# Fitting a helical minibinder to a basic face of ribosomal protein eL22

A surface crowded with lysine and arginine poses an awkward chemical problem. Its positive charges invite acidic partners, but salt bridges must compete with water, and the long stems of these side chains also offer nonpolar surface. This site on the large ribosomal subunit protein eL22 from diatoms (Bacillariophyta) combined a helix bearing R73, Y77, K80, R81 and K84 with a stretch running from R36 through K38 into a glycine-rich loop.

Target sequence: MVKGKKSIVKFVIDCTQPVDDKVLDVAQFEKYLHDRLKIGGKTGQLATSGVVLSRDRTKLTVASPAELGFSKRQLKYLSKRYLKKQQLKNYMRVVAASKNSYEMRYYAISGGDGDDEE

Starting binder, 64 residues: PSERRRRIRELVARYAAQGLDEDAIMERLAEEHPELFIEMTDEDWDLLAELMDEVERERRRRQQ

The predicted pose of the binder on its target:
């Protein structure tokens, strides 16, 4: 039976833009995260820790027990590394869309250059 | 800087000097120094990203 308190935090990575443009395969990205996400410093611990990775066509969701303290920053780190490995880093950024979500967004077109503004 | 960030810099530099790429460095860190990942802060993850960018730039330079 469930514990007396059940609290789940969901983190979302919205890949809609690159997936719709067919430059990113969300299933492959999900596998990348699955293989590299660390719980307690170790990979391969998602199932034993109650962390569930899922996808809804263009969005990835990481559902974690709130008490686990899952690191949102690790998601950003891996997402940025994945974009680099797919040679998309010059075209796209990973930005915070809300408290618990990130979005993969193209650079603004108006500048015309891939300005490295920080 | 904290003691953890100092260790991360040292270990990444050591593994990079051995010719390891980003993925291999991460695997070695997790295998030999798993304690570093137990309480990584956002700042620690940011540092790691910066160090890995430098590792990849140096590897590319040497391969030219």
């Amino acid at each position: 039976m469930v514990k007396g308190k059940k609290s789940i935090v969901k983190f979302v990575i919205d890949c809609t833009q690159p997936v719709d443009d067919k430059v990113l395969d969300v299933a492959q990205f999900e596998k990348y995260l699955h293989d590299r996400l660390k719980i307690g410093g170790k990979t391969g611990q998602l199932a034993t820790s109650g962390v569930v990775l899922s996808r809804d066509r263009t969005k990835l969701t990481v559902a974690s027990p709130a008490e686990l303290g899952f690191s949102k920053r690790q998601l950003k780190y891996l997402s940025k590394r994945y974009l680099k490995k797919q040679q998309l880093k010059n075209y796209m950024r990973v930005v915070a869309a809300s408290k618990n979500s990130y979005e993969m967004r193209y650079y603004a077109i108006s500048g015309g250059d891939g300005d490295d503004e920080e | 800087p904290s003691e953890r960030r100092r260790r991360i810099r040292e270990l990444v530099a050591r593994y990079a000097a051995q010719g390891l790429d980003e993925d291999a460095i991460m695997e070695r860190l997790a295998e030999e120094h798993p304690e570093l990942f137990i309480e990584m802060t956002d700042e620690d993850w940011d540092l790691l990203a910066e160090l890995m960018d430098e590792v990849e730039r140096e590897r590319r330079r040497r391969q030219q």

All structures and binding changes described here came from computation, not from experiment. Each mutant was built from and compared with the baseline, the best design up to that point.

## Around target R81 and K38

The first mutant combined F to M at position 37, L to M at position 48 and D to N at position 53. Binder F37 had rested against target K38 and G41, L48 had lain against target Y77, and D53 had formed salt bridges with target R81 and K84. The set was predicted to be deleterious, and no reliable bound arrangement emerged. Removing the charge at 53 was a plausible cause, though the methionines may have contributed.

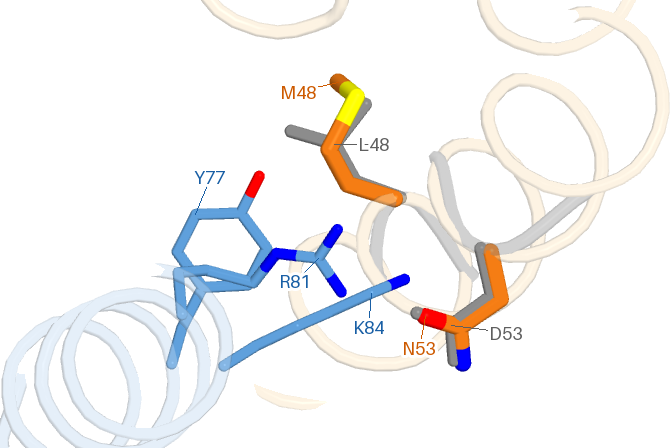
D to N at position 53 and L to M at position 48, overlaid on the baseline pose near target Y77, R81 and K84, with old side chains gray, new ones orange and target residues blue. These views use one predicted model apiece and draw its polar contacts as dashes; only those that persist from model to model count as bonds in the text.

Next came E to K at position 22, in binder helix 2, where the glutamate had paired with target R81. This substitution was predicted to be strongly deleterious, leaving the binder's placement uncertain. The lysine probably turned an attraction into a repulsion.

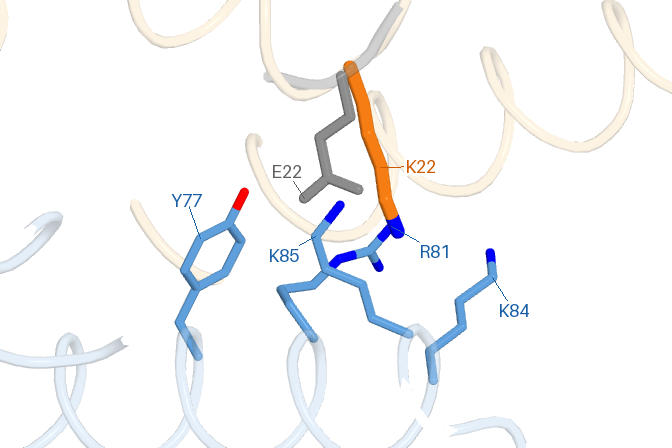
E to K at position 22, overlaid on the baseline pose near target R81, K84 and K85.

Another mutant carried A to Y at position 30, F to N at position 37 and D to E at position 53. Binder A30 had only grazed target K38 and G41, which F37 contacted, while D53 bridged target R81 and K84. The prediction was strongly deleterious, again without a dependable pose. Crowding at 30, loss of the ring at 37 or a longer acid at 53 could each have been responsible.

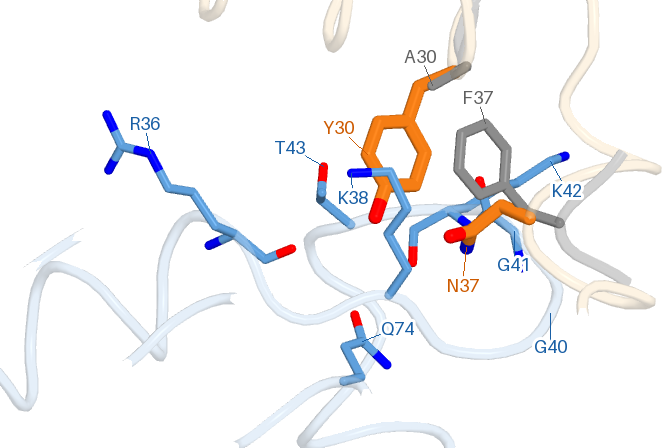
A to Y at position 30 and F to N at position 37, overlaid on the baseline pose near target K38, G40 and G41.

M to F at position 26 replaced a helix 2 residue that had just brushed target K38 and Y77. It was predicted to be beneficial and became the baseline. The ring settled against target K38, Y77 and L78, and binder E56 gained salt bridges to target R81 and K84, although binder F37 and I38 lost contact with target G41 and G40, respectively. A broad, rigid ring probably filled this nonpolar patch better than flexible methionine.

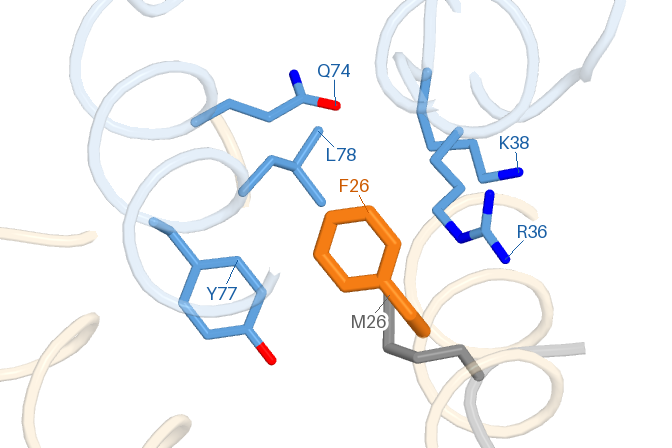
M to F at position 26, with target K38, Y77 and L78.

## Along the target helix from R73 to R81

In the loop before binder helix 4, M to E at position 40 altered a residue in marginal contact with target R73. Despite that nearby positive charge, the substitution was predicted to be strongly deleterious. No trustworthy pose remained, and so light a contact did not explain the loss.

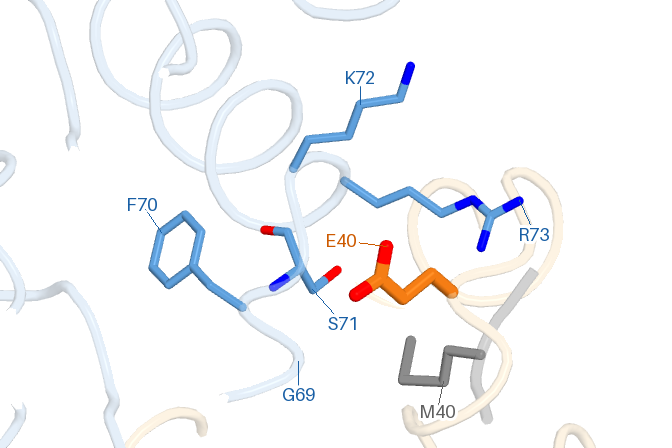
M to E at position 40, overlaid on the baseline pose near target S71, K72 and R73.

The following mutant joined E to N at position 22, L to D at position 48 and A to E at position 49. Binder E22 had paired with target R81. L48 and A49 had lain against target Y77, with the A49 backbone hydrogen-bonded to R81. A strongly deleterious effect was predicted, and the binder could not be placed with confidence. Acids probably made poor neighbours for the tyrosine ring, but the loss of charge at 22 confounded that reading.

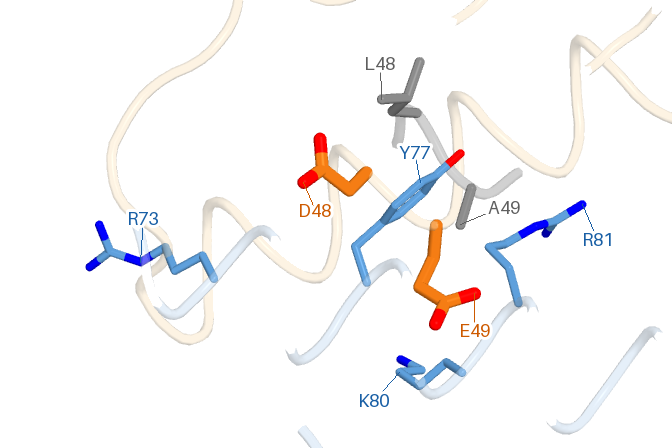
A to E at position 49 and L to D at position 48, overlaid on the baseline pose near target Y77, K80 and R81.

M to A at position 40 shortened the methionine that skimmed target R73. This was predicted to be strongly deleterious. The binder shifted, leaving the alanine in faint contact with target S71. New salt bridges formed from binder E22 and D23, but binder D42 lost its bridge to target R73, and both D53 and the A49 backbone let go of target R81. Since glutamate and alanine both fared badly, methionine may have supported the binder's own loop and so positioned helix 4.

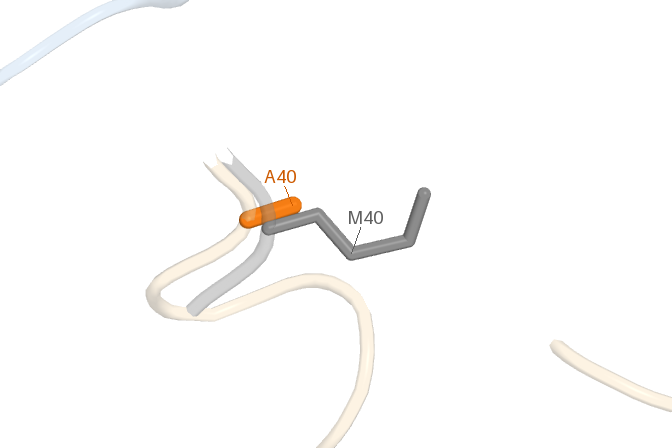
M to A at position 40, with the previous binder laid onto the new pose and no target residue near enough to draw.

E to Q at position 31, D to R at position 42 and A to K at position 49 were tried together. Binder E31 had grazed target G41, D42 had paired with target R73, and A49 had contacted target Y77 and R81. The combination was predicted to be strongly deleterious. Q31 made no lasting contact, R42 sat near target R73, and K49 approached target K80. Binder D53 and E56 lost their bridges to target R81, although D23 gained one. Repulsion between like charges was the likeliest explanation.

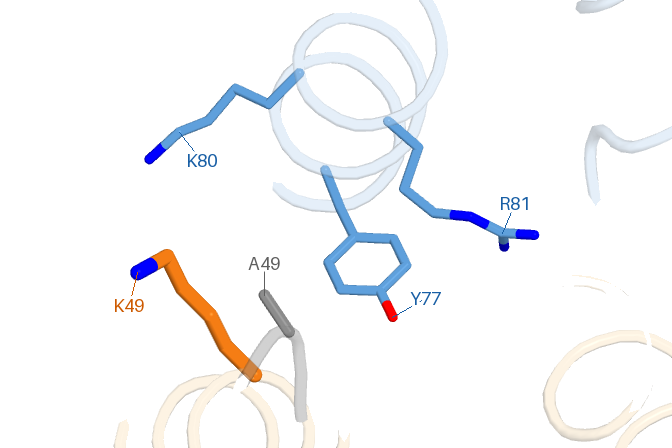
A to K at position 49, with target Y77, K80 and R81.

## The R36 edge and the neighbouring helix face

One mutant brought together R to E at position 5, D to K at position 23 and E to D at position 27. Binder R5 had no persistent target contact, D23 had formed a salt bridge with target R36, and E27 had leaned on target T43. Predicted to be beneficial, all three substitutions entered the baseline. E5 made no lasting contact either, K23 lay against R36, and D27 formed a salt bridge with target K38, while binder E56 lost its bridge to target K84. The new pairing with K38 may have helped, but the credit could not be divided.

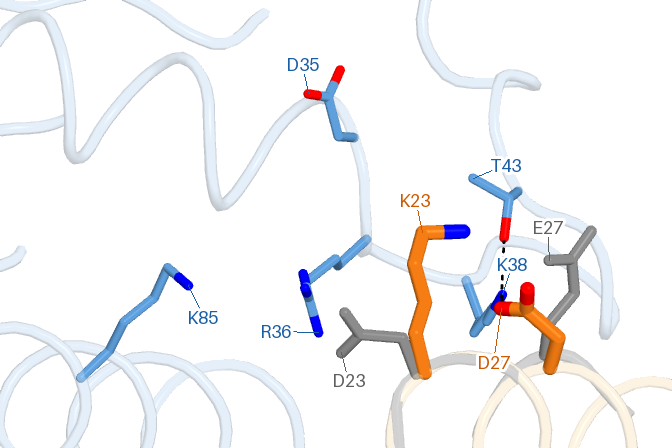
E to D at position 27 and D to K at position 23, with target R36, K38 and T43.

Then came E to Y at position 22, W to Y at position 45 and A to R at position 49. Binder E22 had bridged to target R81, W45 had covered target R73, Q74 and Y77, and A49 had sat against Y77. The mutant was predicted to be strongly deleterious and yielded no credible pose. It removed an acid, shrank a large ring and added positive charge beside basic residues, any of which could have hurt.

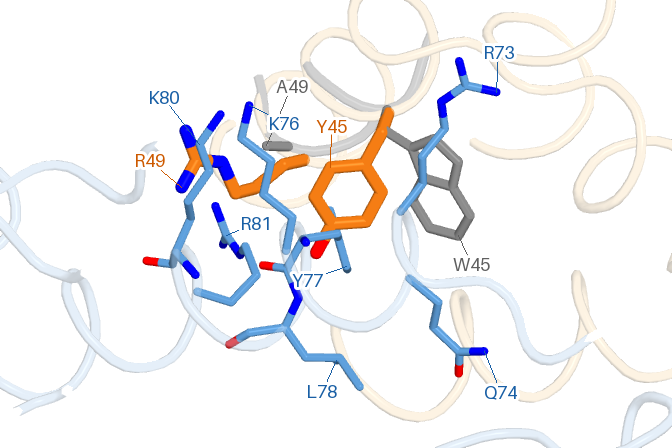
W to Y at position 45 and A to R at position 49, overlaid on the baseline pose near target R73, Y77 and R81.

K to E at position 23 reversed the charge of the residue lying against target R36. The effect was predicted to be deleterious. E23 kept the contact without forming a salt bridge, while binder D27 gained one to R36. The contacts offered no clear explanation, but an acid was evidently not an automatic gain beside arginine.

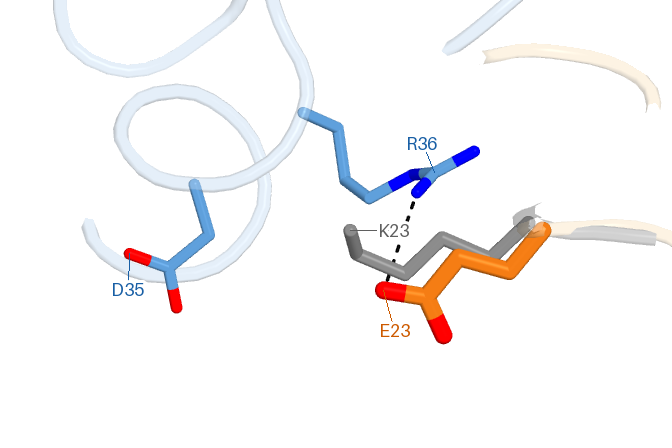
K to E at position 23, with target D35 and R36.

A to L at position 49 enlarged the residue that met target Y77 and hydrogen-bonded through its backbone to target R81. This substitution was predicted to be deleterious. Leucine touched target Y77, K80 and R81, but the hydrogen bond disappeared. A small side chain probably allowed a closer approach, consistent with the poor showing of every mutant carrying a larger residue here.

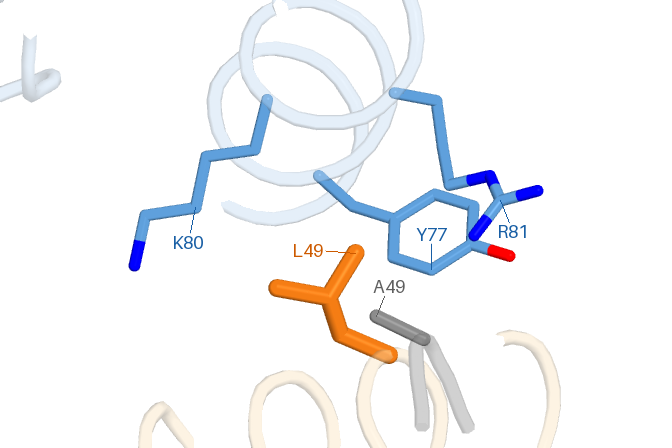
A to L at position 49, with target Y77, K80 and R81.

On its own, E to Y at position 22 replaced the acid paired with target R81. The predicted result was strongly deleterious. Tyrosine lay against the arginine but could not form a salt bridge. Together with the lysine result, this suggested that negative charge mattered more here than contact surface.

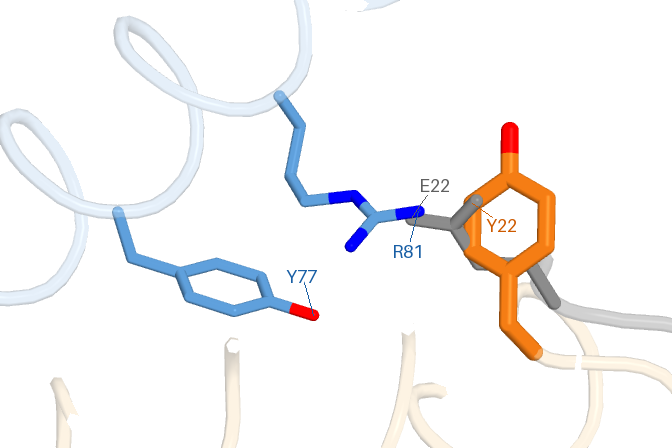
E to Y at position 22, with target Y77 and R81.

M to L at position 52 was a conservative exchange at a residue lightly touching target Y77 and R81. It was predicted to be strongly deleterious. Leucine kept the same faint contacts, so these did not account for the outcome. Its branched shape may have fitted less well within the binder.

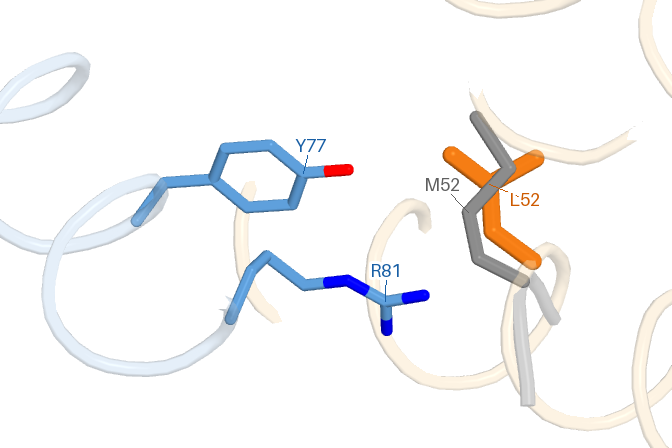
M to L at position 52, with target Y77 and R81.

## Around the target loop from K38 to G41

K to R at position 23, F to H at position 26 and F to I at position 37 shared a mutant. Binder K23 had contacted target R36, F26 had nestled among target K38, Q74, Y77 and L78, and F37 had met K38 and Q74. The set was predicted to be neutral and was not carried forward. R23 stayed against R36 despite their like charges, H26 lost Y77 but hydrogen-bonded to Q74, and I37 only skimmed target S71 and Q74. Gains and losses may have cancelled.

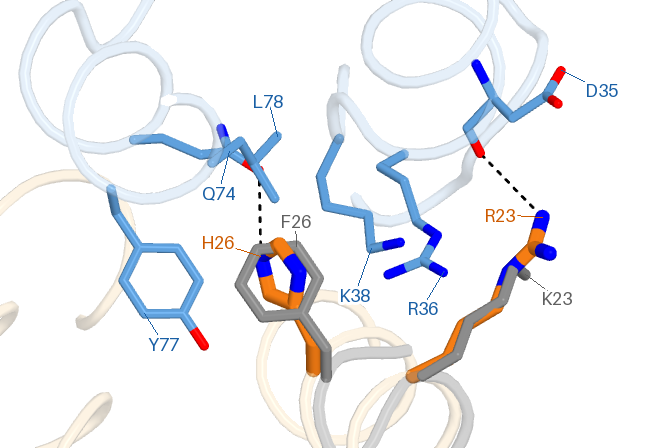
F to H at position 26 and K to R at position 23, with target R36, K38, Q74 and L78.

P to Y at position 34 changed a helix 3 residue that had made no sustained contact with the target. The substitution was predicted to be beneficial and joined the baseline. Tyrosine lay across target K38, G40 and G41 and hydrogen-bonded to the G40 backbone, while binder E56 regained its bridge to target K84. Glycines leave the backbone exposed, which probably suited a flat ring with a polar tip.

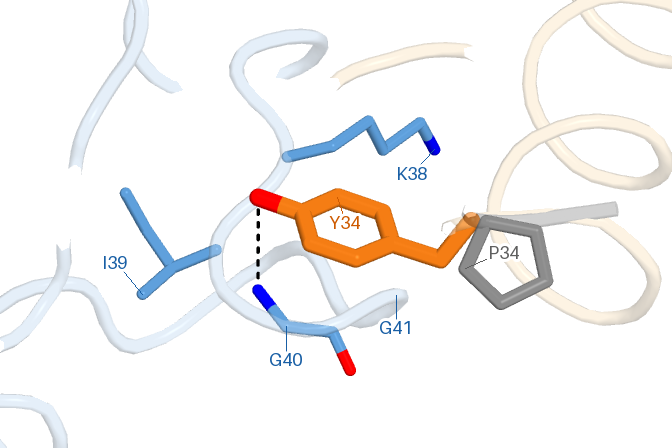
P to Y at position 34, with target K38, I39, G40 and G41.

The next mutant held E to D at position 22, Y to D at position 34 and D to E at position 46. Binder E22 had paired with target R81, Y34 had covered the glycine loop, and D46 had paired with target K80. These substitutions were predicted to be strongly deleterious. D22 and E46 kept their salt bridges, and E46 added one to target K76. However, D34 lost the K38 contact and the G40 hydrogen bond, and the binder's A49 backbone released R81. Loss of the tyrosine was a likely contributor.

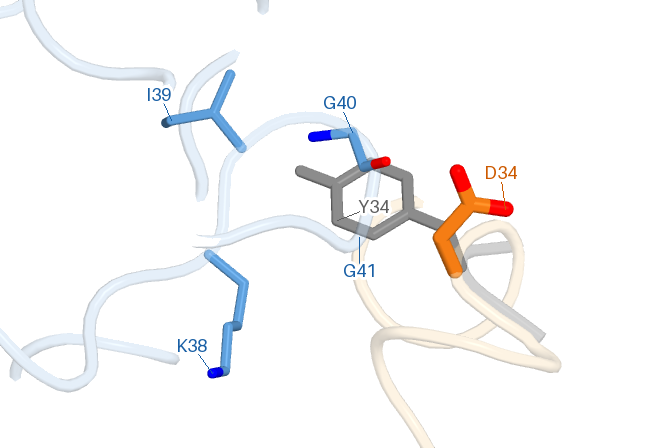
Y to D at position 34, with target K38, G40 and G41.

E to Y at position 22 returned alongside F to I at position 37 and L to F at position 48. The old residues had engaged target R81, the K38 and Q74 pair, and Y77, respectively. Prediction marked the mutant as strongly deleterious. Y22 rested on R81, I37 only brushed target S71, and F48 stayed against Y77, while binder Y34 and A49 lost their hydrogen bonds. Tyrosine at 22 had been costly alone and may have been enough to explain this.

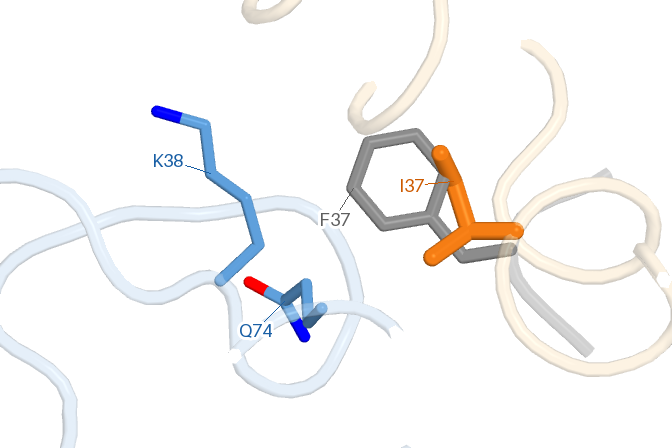
F to I at position 37, with target K38 and Q74.

L to M at position 20 altered a binder loop residue with no regular target contact. It was predicted to be neutral and was not kept. Methionine likewise stayed clear of the target, which probably explained the lack of effect. Binder E22 gained a salt bridge to target K85, while E56 lost one to target K84.

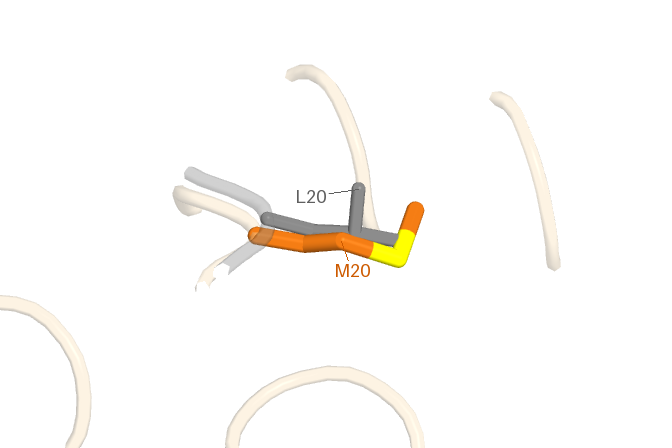
L to M at position 20, with no target residue near enough to draw.

## What this surface asks of a binder

The best design carried five substitutions: R to E at position 5, D to K at position 23, M to F at position 26, E to D at position 27 and P to Y at position 34. It was predicted to bind far better than the starting design, with a confidently modelled interface.

Final sequence: PSERERRIRELVARYAAQGLDEKAIFDRLAEEHYELFIEMTDEDWDLLAELMDEVERERRRRQQ

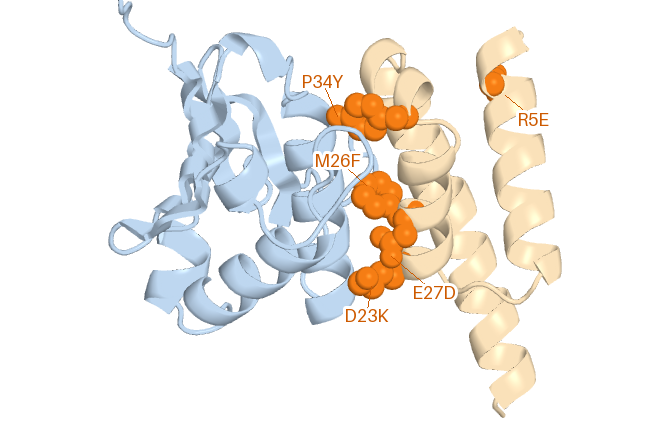
The final complex, with the target pale blue, the binder pale orange and side chains that differ from the start shown as orange spheres.

The predictions favored aromatic contacts framed by well-placed acids. Binder F26 against target K38, Y77 and L78, and Y34 over the glycine loop, were each beneficial as single substitutions. Binder F37, W45 and L48 supplied further nonpolar contact, although none was tested alone, and position 49 favored a small residue beside target Y77.

Among the acids, the case was clearest for binder E22, opposite target R81. In the final model, binder D53 and E56 also paired with target R81 and K84, D42 with R73, D46 with K80, and D27 with K38.

The predictions argued against removing the charge at 22, placing basic residues opposite the target's basic helix, adding bulk at 49, or replacing M40 and M52 despite their slight contacts. They also discouraged adding acids indiscriminately: at position 23, lysine was favored over glutamate even beside target R36.